# An antibody Fv against a Lentimicrobiaceae carboxypeptidase regulatory-like domain

## The starting interface

The starting design was an antibody Fv set against the strands and adjoining loops of a carboxypeptidase regulatory-like domain-containing protein from a Lentimicrobiaceae bacterium. All structures and binding effects described here were predicted by computation, not measured in a laboratory.

Target sequence: MRKLRTFALSLIMLSFVSCNPIEYDMFGTIEGTVLDYGTNKPLEYVSVQLSPGGKNMTTSYDGKFIFEELDANQYSLTVQKNDYETNMKTVNVIASETSSVTITMKKKNY

Starting design: VH: QVQLKQSDAELVKPGASVKISCKASGYTLTRSYLHWVKQKPEQGLDWIGYIYLSVGVTKYNEKFKDKVTLTADKSSSTASMHLNSLTSEDSAVYFCKRQDDDQDYWGQGTTLTVSS VL: DILMTQSHKFMSTSVGDRVSITCKASQDIYNPLAWYQQKPGRSPKVLIYSATNRHTGVPDRFTGSGSGTDFTLTISNVQSEDLTDYFCQQHLDPTLTFGVGTKLELK

Modelled complex:
Amino acid sequence: MRKLRTFALSLIMLSFVSCNPIEYDMFGTIEGTVLDYGTNKPLEYVSVQLSPGGKNMTTSYDGKFIFEELDANQYSLTVQKNDYETNMKTVNVIASETSSVTITMKKKNY
Amino acid sequence: QVQLKQSDAELVKPGASVKISCKASGYTLTRSYLHWVKQKPEQGLDWIGYIYLSVGVTKYNEKFKDKVTLTADKSSSTASMHLNSLTSEDSAVYFCKRQDDDQDYWGQGTTLTVSS
Amino acid sequence: DILMTQSHKFMSTSVGDRVSITCKASQDIYNPLAWYQQKPGRSPKVLIYSATNRHTGVPDRFTGSGSGTDFTLTISNVQSEDLTDYFCQQHLDPTLTFGVGTKLELK
């Protein structure tokens, strides 16, 4: 057996580390920006739906959104805005990390 | 938990102005759109406009653009709606509401009565 | 503006029944649609968000379905406290628009 696996006292010390919420965060974060595909300008008031979990928010006037305290998982972001084509993007969330994404939306052709 | 508390009912005379407030609590409102809605008993709900609280950016229903001014004080997390030149058509219940996520919130409503 | 149409202003039902209230959008709104319950003299209470998701604390007898233009709020096992007003709202566009409401009455 490797010495790292047989360190009983080291496992106790690792348990102390795992009991410290500042040093070990079980949650990840998604942050992002929604832009107009043609102009690259931020899109405000875009509905951003996170799946799984059913969380939803609207982008700020600068096109930004954030979902905090997410379990590590693969998520789908669905973005919807009037006069724009719906878009979707998959994001993998890792504990203690922030996943940053940019999503573009195309205006509907009429 | 987000709560929206509106100012008390108002009884006012035609031609006056009134300010209706909406105070949010339970989180920071720096990234929030606050909508205002009018409800008359014989009519459904009419959207008045919104304000984005942190910077005061507004959008108005054209029908209310000359009647209503929306303001916000982010230090107190309070939005206000000013109605001018009141007539009996302005008598209604006015709501503030948040639409911004999976937790939809309405204020308790402010009844405005415009009576000679 | 996106027009929201509830074709029935009134619907009659009995306690214990299953009733469905419909809402139609004038254009495809995908699923940014909410259903509200409103009792006289009170503010609206959200029942359903994103067309199908039950809001926290809402009883299981309330179910939202549909997407696109046609949406339904179904109340199974109607209770006496459910005999009140229901309306839909779209929020795909920031100019919020509302159905005129459907009043659920005792048959």

Numbering runs sequentially along each chain and follows no antibody scheme. Binder residues are marked HC (heavy chain) or LC (light chain), and unmarked residues belong to the target.

The heavy chain covered the surface around Tyr45 and Tyr61. HC Tyr33, HC His35 and, from the other chain, LC Pro94 packed against Tyr45, while HC Tyr52 and HC Val55 met Tyr61. HC Arg31 hydrogen-bonded to Ser60 and HC Tyr50 to Glu44. In CDR-H3, HC Asp100 bonded to Thr58 and HC Asp101 rested on Asn56.

The light chain reached across to Gln80, Lys81 and Asn82 through LC Tyr30 and LC Leu92. Its hydrogen bonds ran to Gln49, the Gly54 backbone, Asn82 and Lys108.

## CDR-H2 and the light-chain loops

Round 1 checked HC V55G/LC Y30A in silico, and the pair looked like a downgrade. No reliable pose emerged. Previously, HC Val55 had leaned on Tyr61, and LC Tyr30 had packed against Gln80 and bonded to Lys108. Glycine and alanine offer little to replace those contacts, although the cost could not be divided between them.

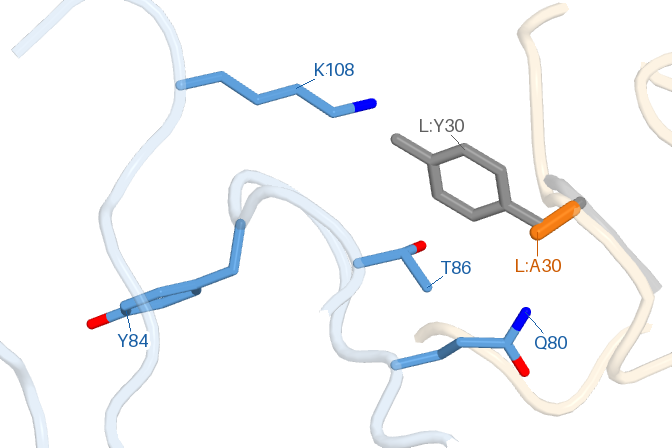
LC Y30A near Gln80, Tyr84, Thr86 and Lys108, with the old side chain gray, the new one orange and target residues blue. Throughout, dashed lines are the polar contacts of just the one model drawn; the text counts only contacts that most of the models share.

In round 2, HC Y50W/LC P94D showed a large loss in predicted affinity, again without a dependable pose. HC Tyr50 had bonded to Glu44, and tryptophan is bulkier and lacks its hydroxyl. Aspartate put a charge where LC Pro94 had packed on Tyr45. Either mutation, or their combination, could have been responsible. The starting design remained the baseline.

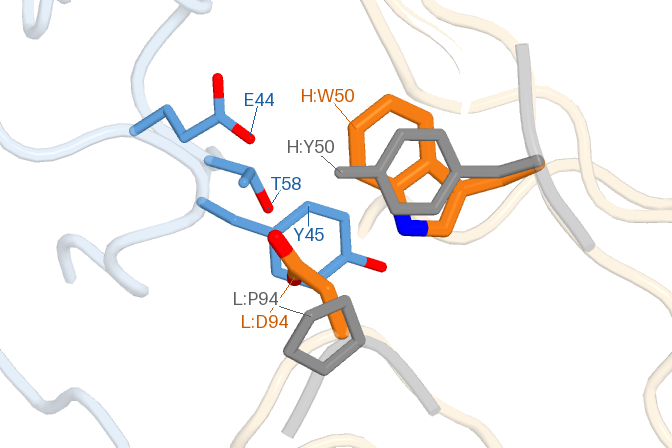
LC P94D and HC Y50W near Glu44, Tyr45 and Thr58, with the variant laid onto the earlier design's pose.

## CDR-H3, CDR-L1 and the target's strands

What HC D101G produced in round 3 was tighter predicted binding, and it became the baseline. The aspartate had packed on Asn56, whereas glycine only grazed Asn56, Met57 and Thr58. New hydrogen bonds appeared elsewhere, from HC Tyr33 to Glu44 and from LC Asn53 to the Gly54 backbone. Removing a charged side chain from this uncharged stretch may have let the Fv settle more comfortably.

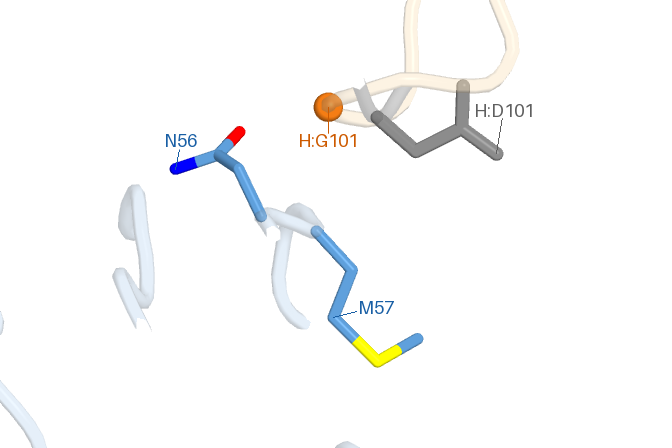
HC D101G beside Asn56 and Met57.

The round 4 complex, bearing HC V55T/LC P32L, was predicted to be tighter than the baseline, and both mutations were carried forward. HC Val55 had by now been only brushing Tyr61, and threonine packed against it. LC Pro32 had scarcely reached Ser47 and Gln80, while the longer leucine packed on Ser47 and Gln49.

Better filling at both sites plausibly outweighed the loss of the LC Asn53 bond and of LC Leu92 packing on Gln80. Neither mutation was tested alone.

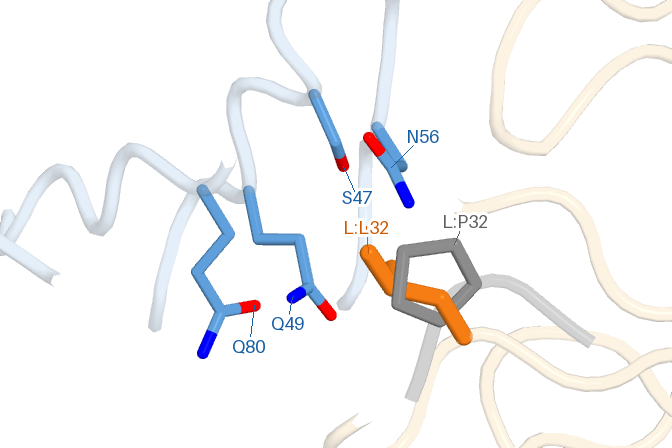
LC P32L among Ser47, Gln49, Asn56 and Gln80.

Checked computationally in round 5, HC D100N/LC Y30L looked like a severe downgrade. HC Asp100 made only glancing contacts in this baseline, and asparagine gained a bond to the Thr58 backbone. Leucine at LC 30 kept the Gln80 packing but could not bond to Lys108, and HC His35 stopped packing on Tyr45. Those losses offered a possible explanation, and the pair was dropped.

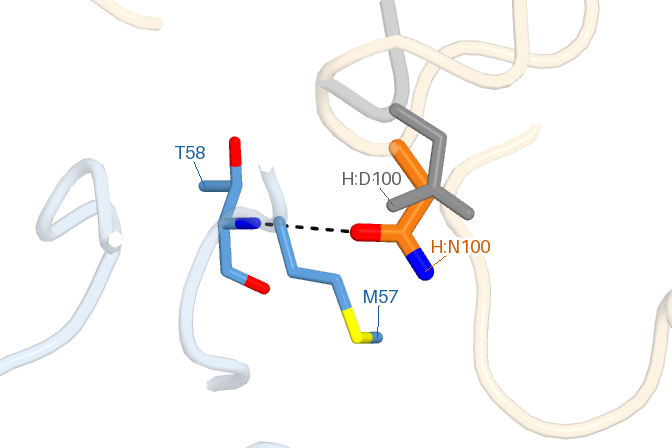
HC D100N beside Met57 and Thr58.

## CDR-H1 and CDR-L3

Round 6 brought HC R31Q, with essentially no change in computed affinity. The arginine had bonded to Ser60 and, in the baseline, formed a salt bridge with Asp62. Glutamine held no lasting contact, and a bond from LC Ser50 to Gln49 also disappeared. These interactions apparently contributed little net binding, as is common when water competes for polar groups. The baseline kept its arginine.

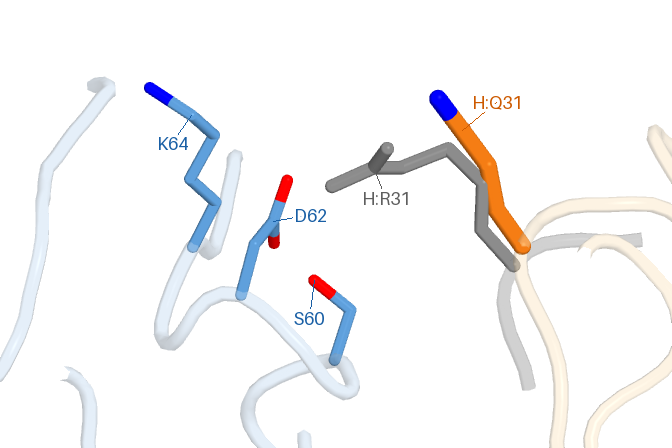
HC R31Q near Ser60, Asp62 and Lys64.

In round 7, HC H35S/LC L92A produced much weaker predicted binding. HC His35 had both packed on and bonded to Tyr45, and serine did neither. Alanine gave up the packing of LC Leu92 on Lys81 and Asn82, retaining only a light touch on Asn82. The LC Ser50 bond to Gln49 was lost too.

New bonds from HC Tyr52 to the Tyr61 backbone and LC Tyr30 to the Tyr84 backbone did not compensate. Shortening two well-seated side chains probably left gaps.

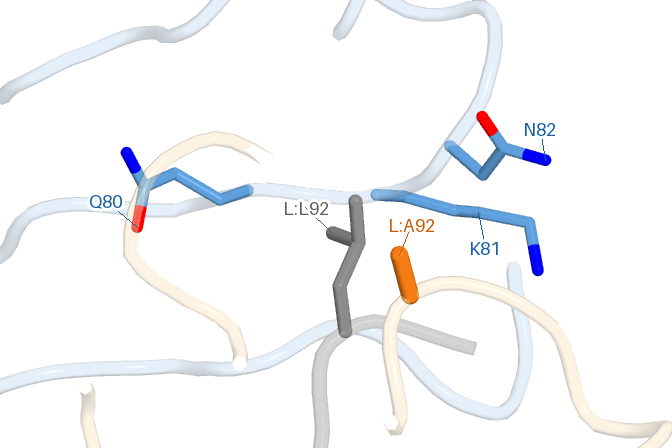
LC L92A beside Gln80, Lys81 and Asn82.

With HC Y27W/LC P94G in round 8, the modelled complex was far looser than the baseline. Neither aromatic at HC 27 engaged the target steadily, while glycine at LC 94 lost the packing on Tyr45. HC Thr55 also left Tyr61, and the bonds from LC Tyr49 to Gly54 and LC Asp93 to Asn82 broke. A more flexible CDR-L3 may have unsettled the fit, though an indirect effect of the tryptophan remained possible.

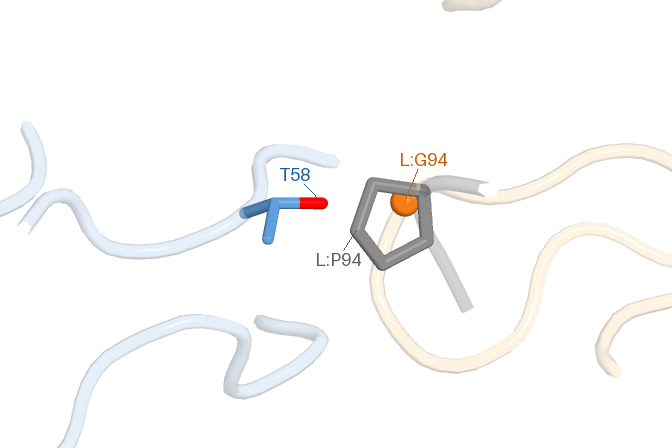
LC P94G with Thr58, showing the old binder laid onto the new pose.

## The light chain from Gly54 to Lys108

The in silico check of LC L32I/L92R in round 9 indicated a steep downgrade, with no trustworthy pose. The two leucines had packed on Ser47 and Gln49, and on Lys81 and Asn82, respectively. Isoleucine branches closer to the backbone, and arginine would bring positive charge near Lys81. Both were plausible liabilities, but neither could be confirmed.

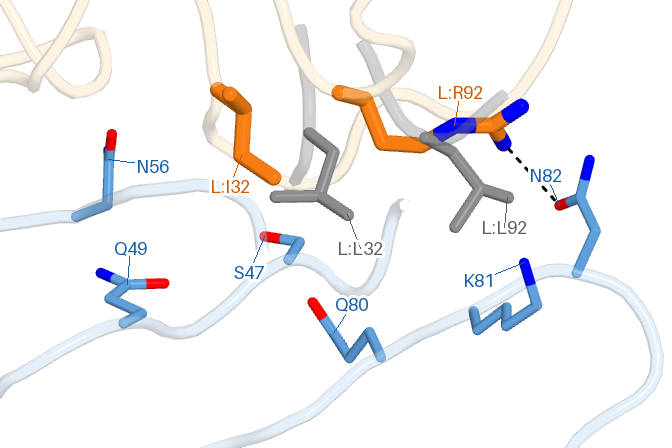
LC L92R and LC L32I with Ser47, Gln49, Asn56, Gln80, Lys81 and Asn82.

Round 10 paired HC Y52I/LC L92Y, for a large loss in predicted affinity. Isoleucine kept the Tyr61 contact of HC Tyr52 but lost its packing on Ser60. Tyrosine at LC 92 preserved the leucine's packing and added a bond to the Lys81 backbone. The HC Arg31 backbone also gained a bond to Ser60, and LC Leu32 reached Gln80. The contacts did not explain so large a decline.

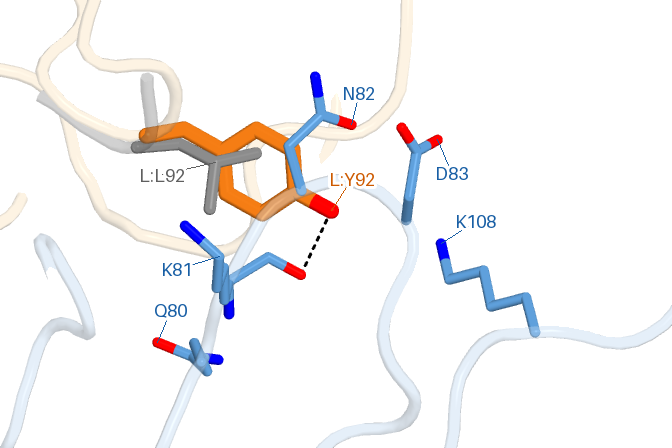
LC L92Y near Gln80, Lys81, Asn82, Asp83 and Lys108.

What LC Y30L/N53T yielded in round 11 was far weaker binding in the model. Leucine again retained Gln80 and lost Lys108. Threonine at LC 53 skimmed Gly54 much as asparagine had, but LC Tyr49 lost its bond to that residue's backbone. Sharing Y30L with round 5 strengthened the case for tyrosine at LC 30, without isolating its contribution.

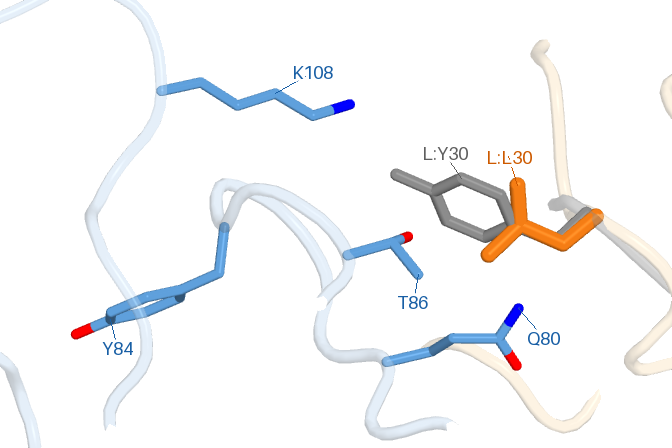
LC Y30L near Gln80, Tyr84, Thr86 and Lys108.

In round 12, the complex bearing the framework mutation LC Y49F was predicted to be about as tight as the baseline, which stayed unchanged. Removing the hydroxyl ended the bond to the Gly54 backbone. LC Ser50 also lost its bond to Gln49, while HC Asp102 gained one to the Asn56 backbone. The Gly54 bond therefore seemed dispensable, and unlikely by itself to explain rounds 8 and 11.

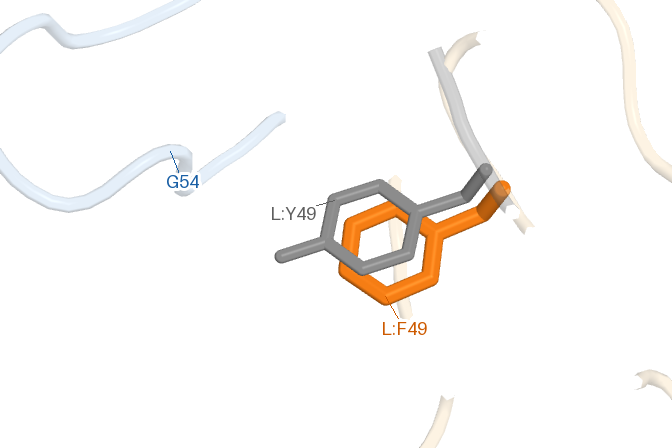
LC Y49F beside Gly54.

## Around Thr58, Tyr45 and Tyr61

Round 13 checked HC D100N/LC P94D in silico, and the pair looked like an upgrade, becoming the new baseline. Asparagine replaced the aspartate's glancing contacts with a bond to the Thr58 backbone, which may reflect its amide's ability to donate hydrogen bonds. The HC Gly101 backbone now bonded to Thr58, and HC Asp102 packed on Asn56 and bonded to its backbone. LC Asp94 packed on Tyr45 as proline had, though LC Asp93 lost its bond to Asn82.

Each mutation had earlier appeared in a poorly performing pair. Their success together suggested that the earlier partners, or the surrounding sequence, had been the problem.

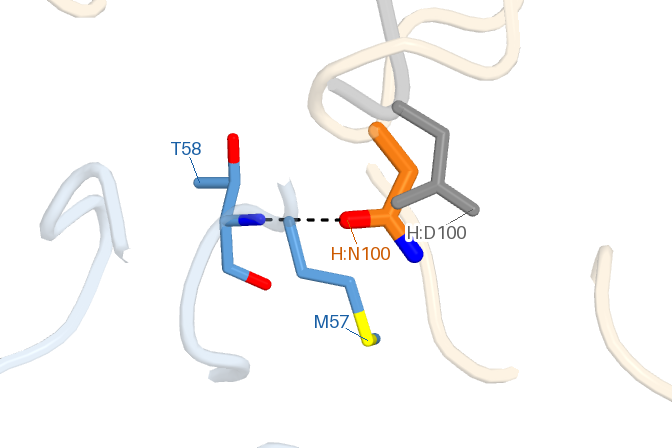
HC D100N with Met57 and Thr58.

In round 14, HC Y50E/Y52R came out with a large loss in computed affinity. HC Tyr50 had only brushed Glu44 in this baseline, and glutamate made no stable contact, perhaps because like charges repel. Arginine at HC 52 formed a salt bridge with Glu44 and kept Tyr61, but gave up Ser60.

The HC His35 bond to Tyr45 vanished, as did the packing of HC Thr55 on Tyr61 and LC Leu32 on Gln49. The salt bridge apparently could not offset this wider disturbance.

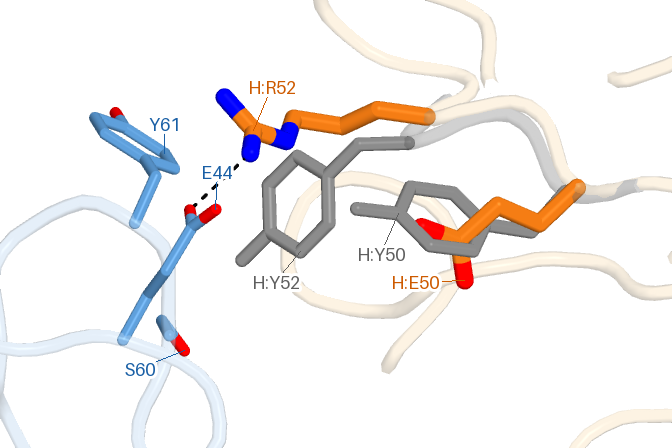
HC Y52R and HC Y50E near Glu44, Ser60 and Tyr61.

HC Y52F, in round 15, left predicted binding about the same and was not adopted. Phenylalanine still packed on Tyr61, although the Ser60 contact and the LC Ser50 bond to Gln49 were lost. The hydroxyl thus appeared optional. Since isoleucine and arginine had also lost Ser60, that loss alone was unlikely to account for rounds 10 and 14.

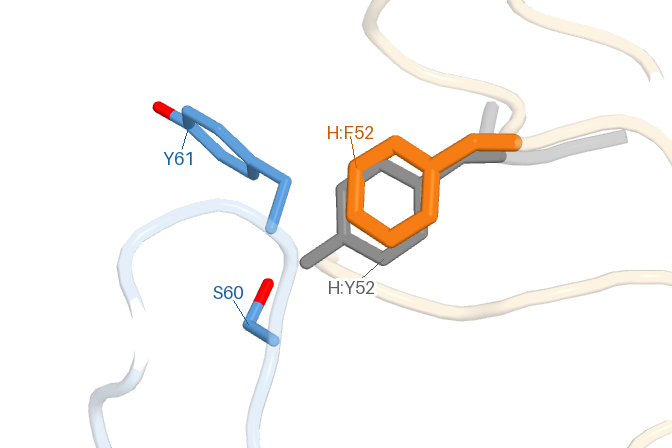
HC Y52F beside Ser60 and Tyr61.

## What the target wants

The best design was the round 13 baseline, carrying HC V55T/D100N/D101G and LC P32L/P94D. It was predicted to bind far better than the start, with a confidently modelled interface.

Final design: VH: QVQLKQSDAELVKPGASVKISCKASGYTLTRSYLHWVKQKPEQGLDWIGYIYLSTGVTKYNEKFKDKVTLTADKSSSTASMHLNSLTSEDSAVYFCKRQNGDQDYWGQGTTLTVSS VL: DILMTQSHKFMSTSVGDRVSITCKASQDIYNLLAWYQQKPGRSPKVLIYSATNRHTGVPDRFTGSGSGTDFTLTISNVQSEDLTDYFCQQHLDDTLTFGVGTKLELK

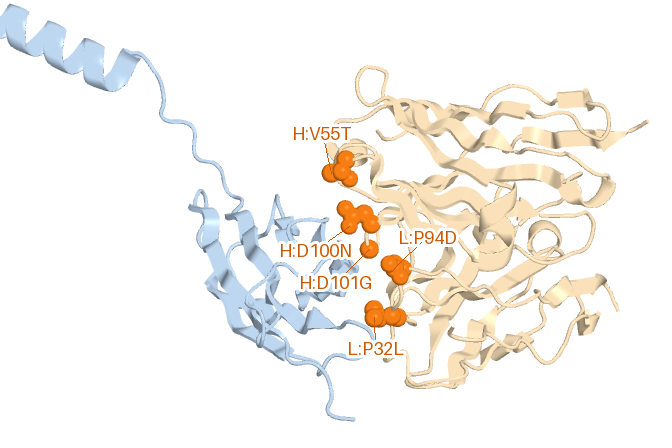
The whole final complex, with the target pale blue, the binder pale orange and side chains that differ from the start as orange spheres.

The predictions favored close packing on the target's two interface tyrosines. Tyr45 was held by HC Tyr33, HC His35 and LC 94, where proline or aspartate maintained contact. Tyr61 suited an aromatic ring at HC 52, with threonine at HC 55. Along Asn56 to Thr58, the preferred CDR-H3 had a neutral amide at HC 100, glycine at HC 101 and HC Asp102 bonding to the target's backbone. Of the gains, only the glycine's was isolated.

On the light chain, the predictions favored leucine at LC 32 against Ser47 and Gln49, leucine at LC 92 against Lys81 and Asn82, and tyrosine at LC 30 spanning Gln80 and Lys108. The HC Arg31 contacts and the hydroxyls of HC Tyr52 and LC Tyr49 appeared expendable.

The changes to avoid, all inferred from paired mutations, were shrinking HC His35 or LC Tyr30, putting glycine at LC 94, replacing HC Tyr50 or LC Leu92, and removing the ring at HC 52. An added hydrogen bond or salt bridge did not reliably improve predicted binding, especially when existing packing was lost.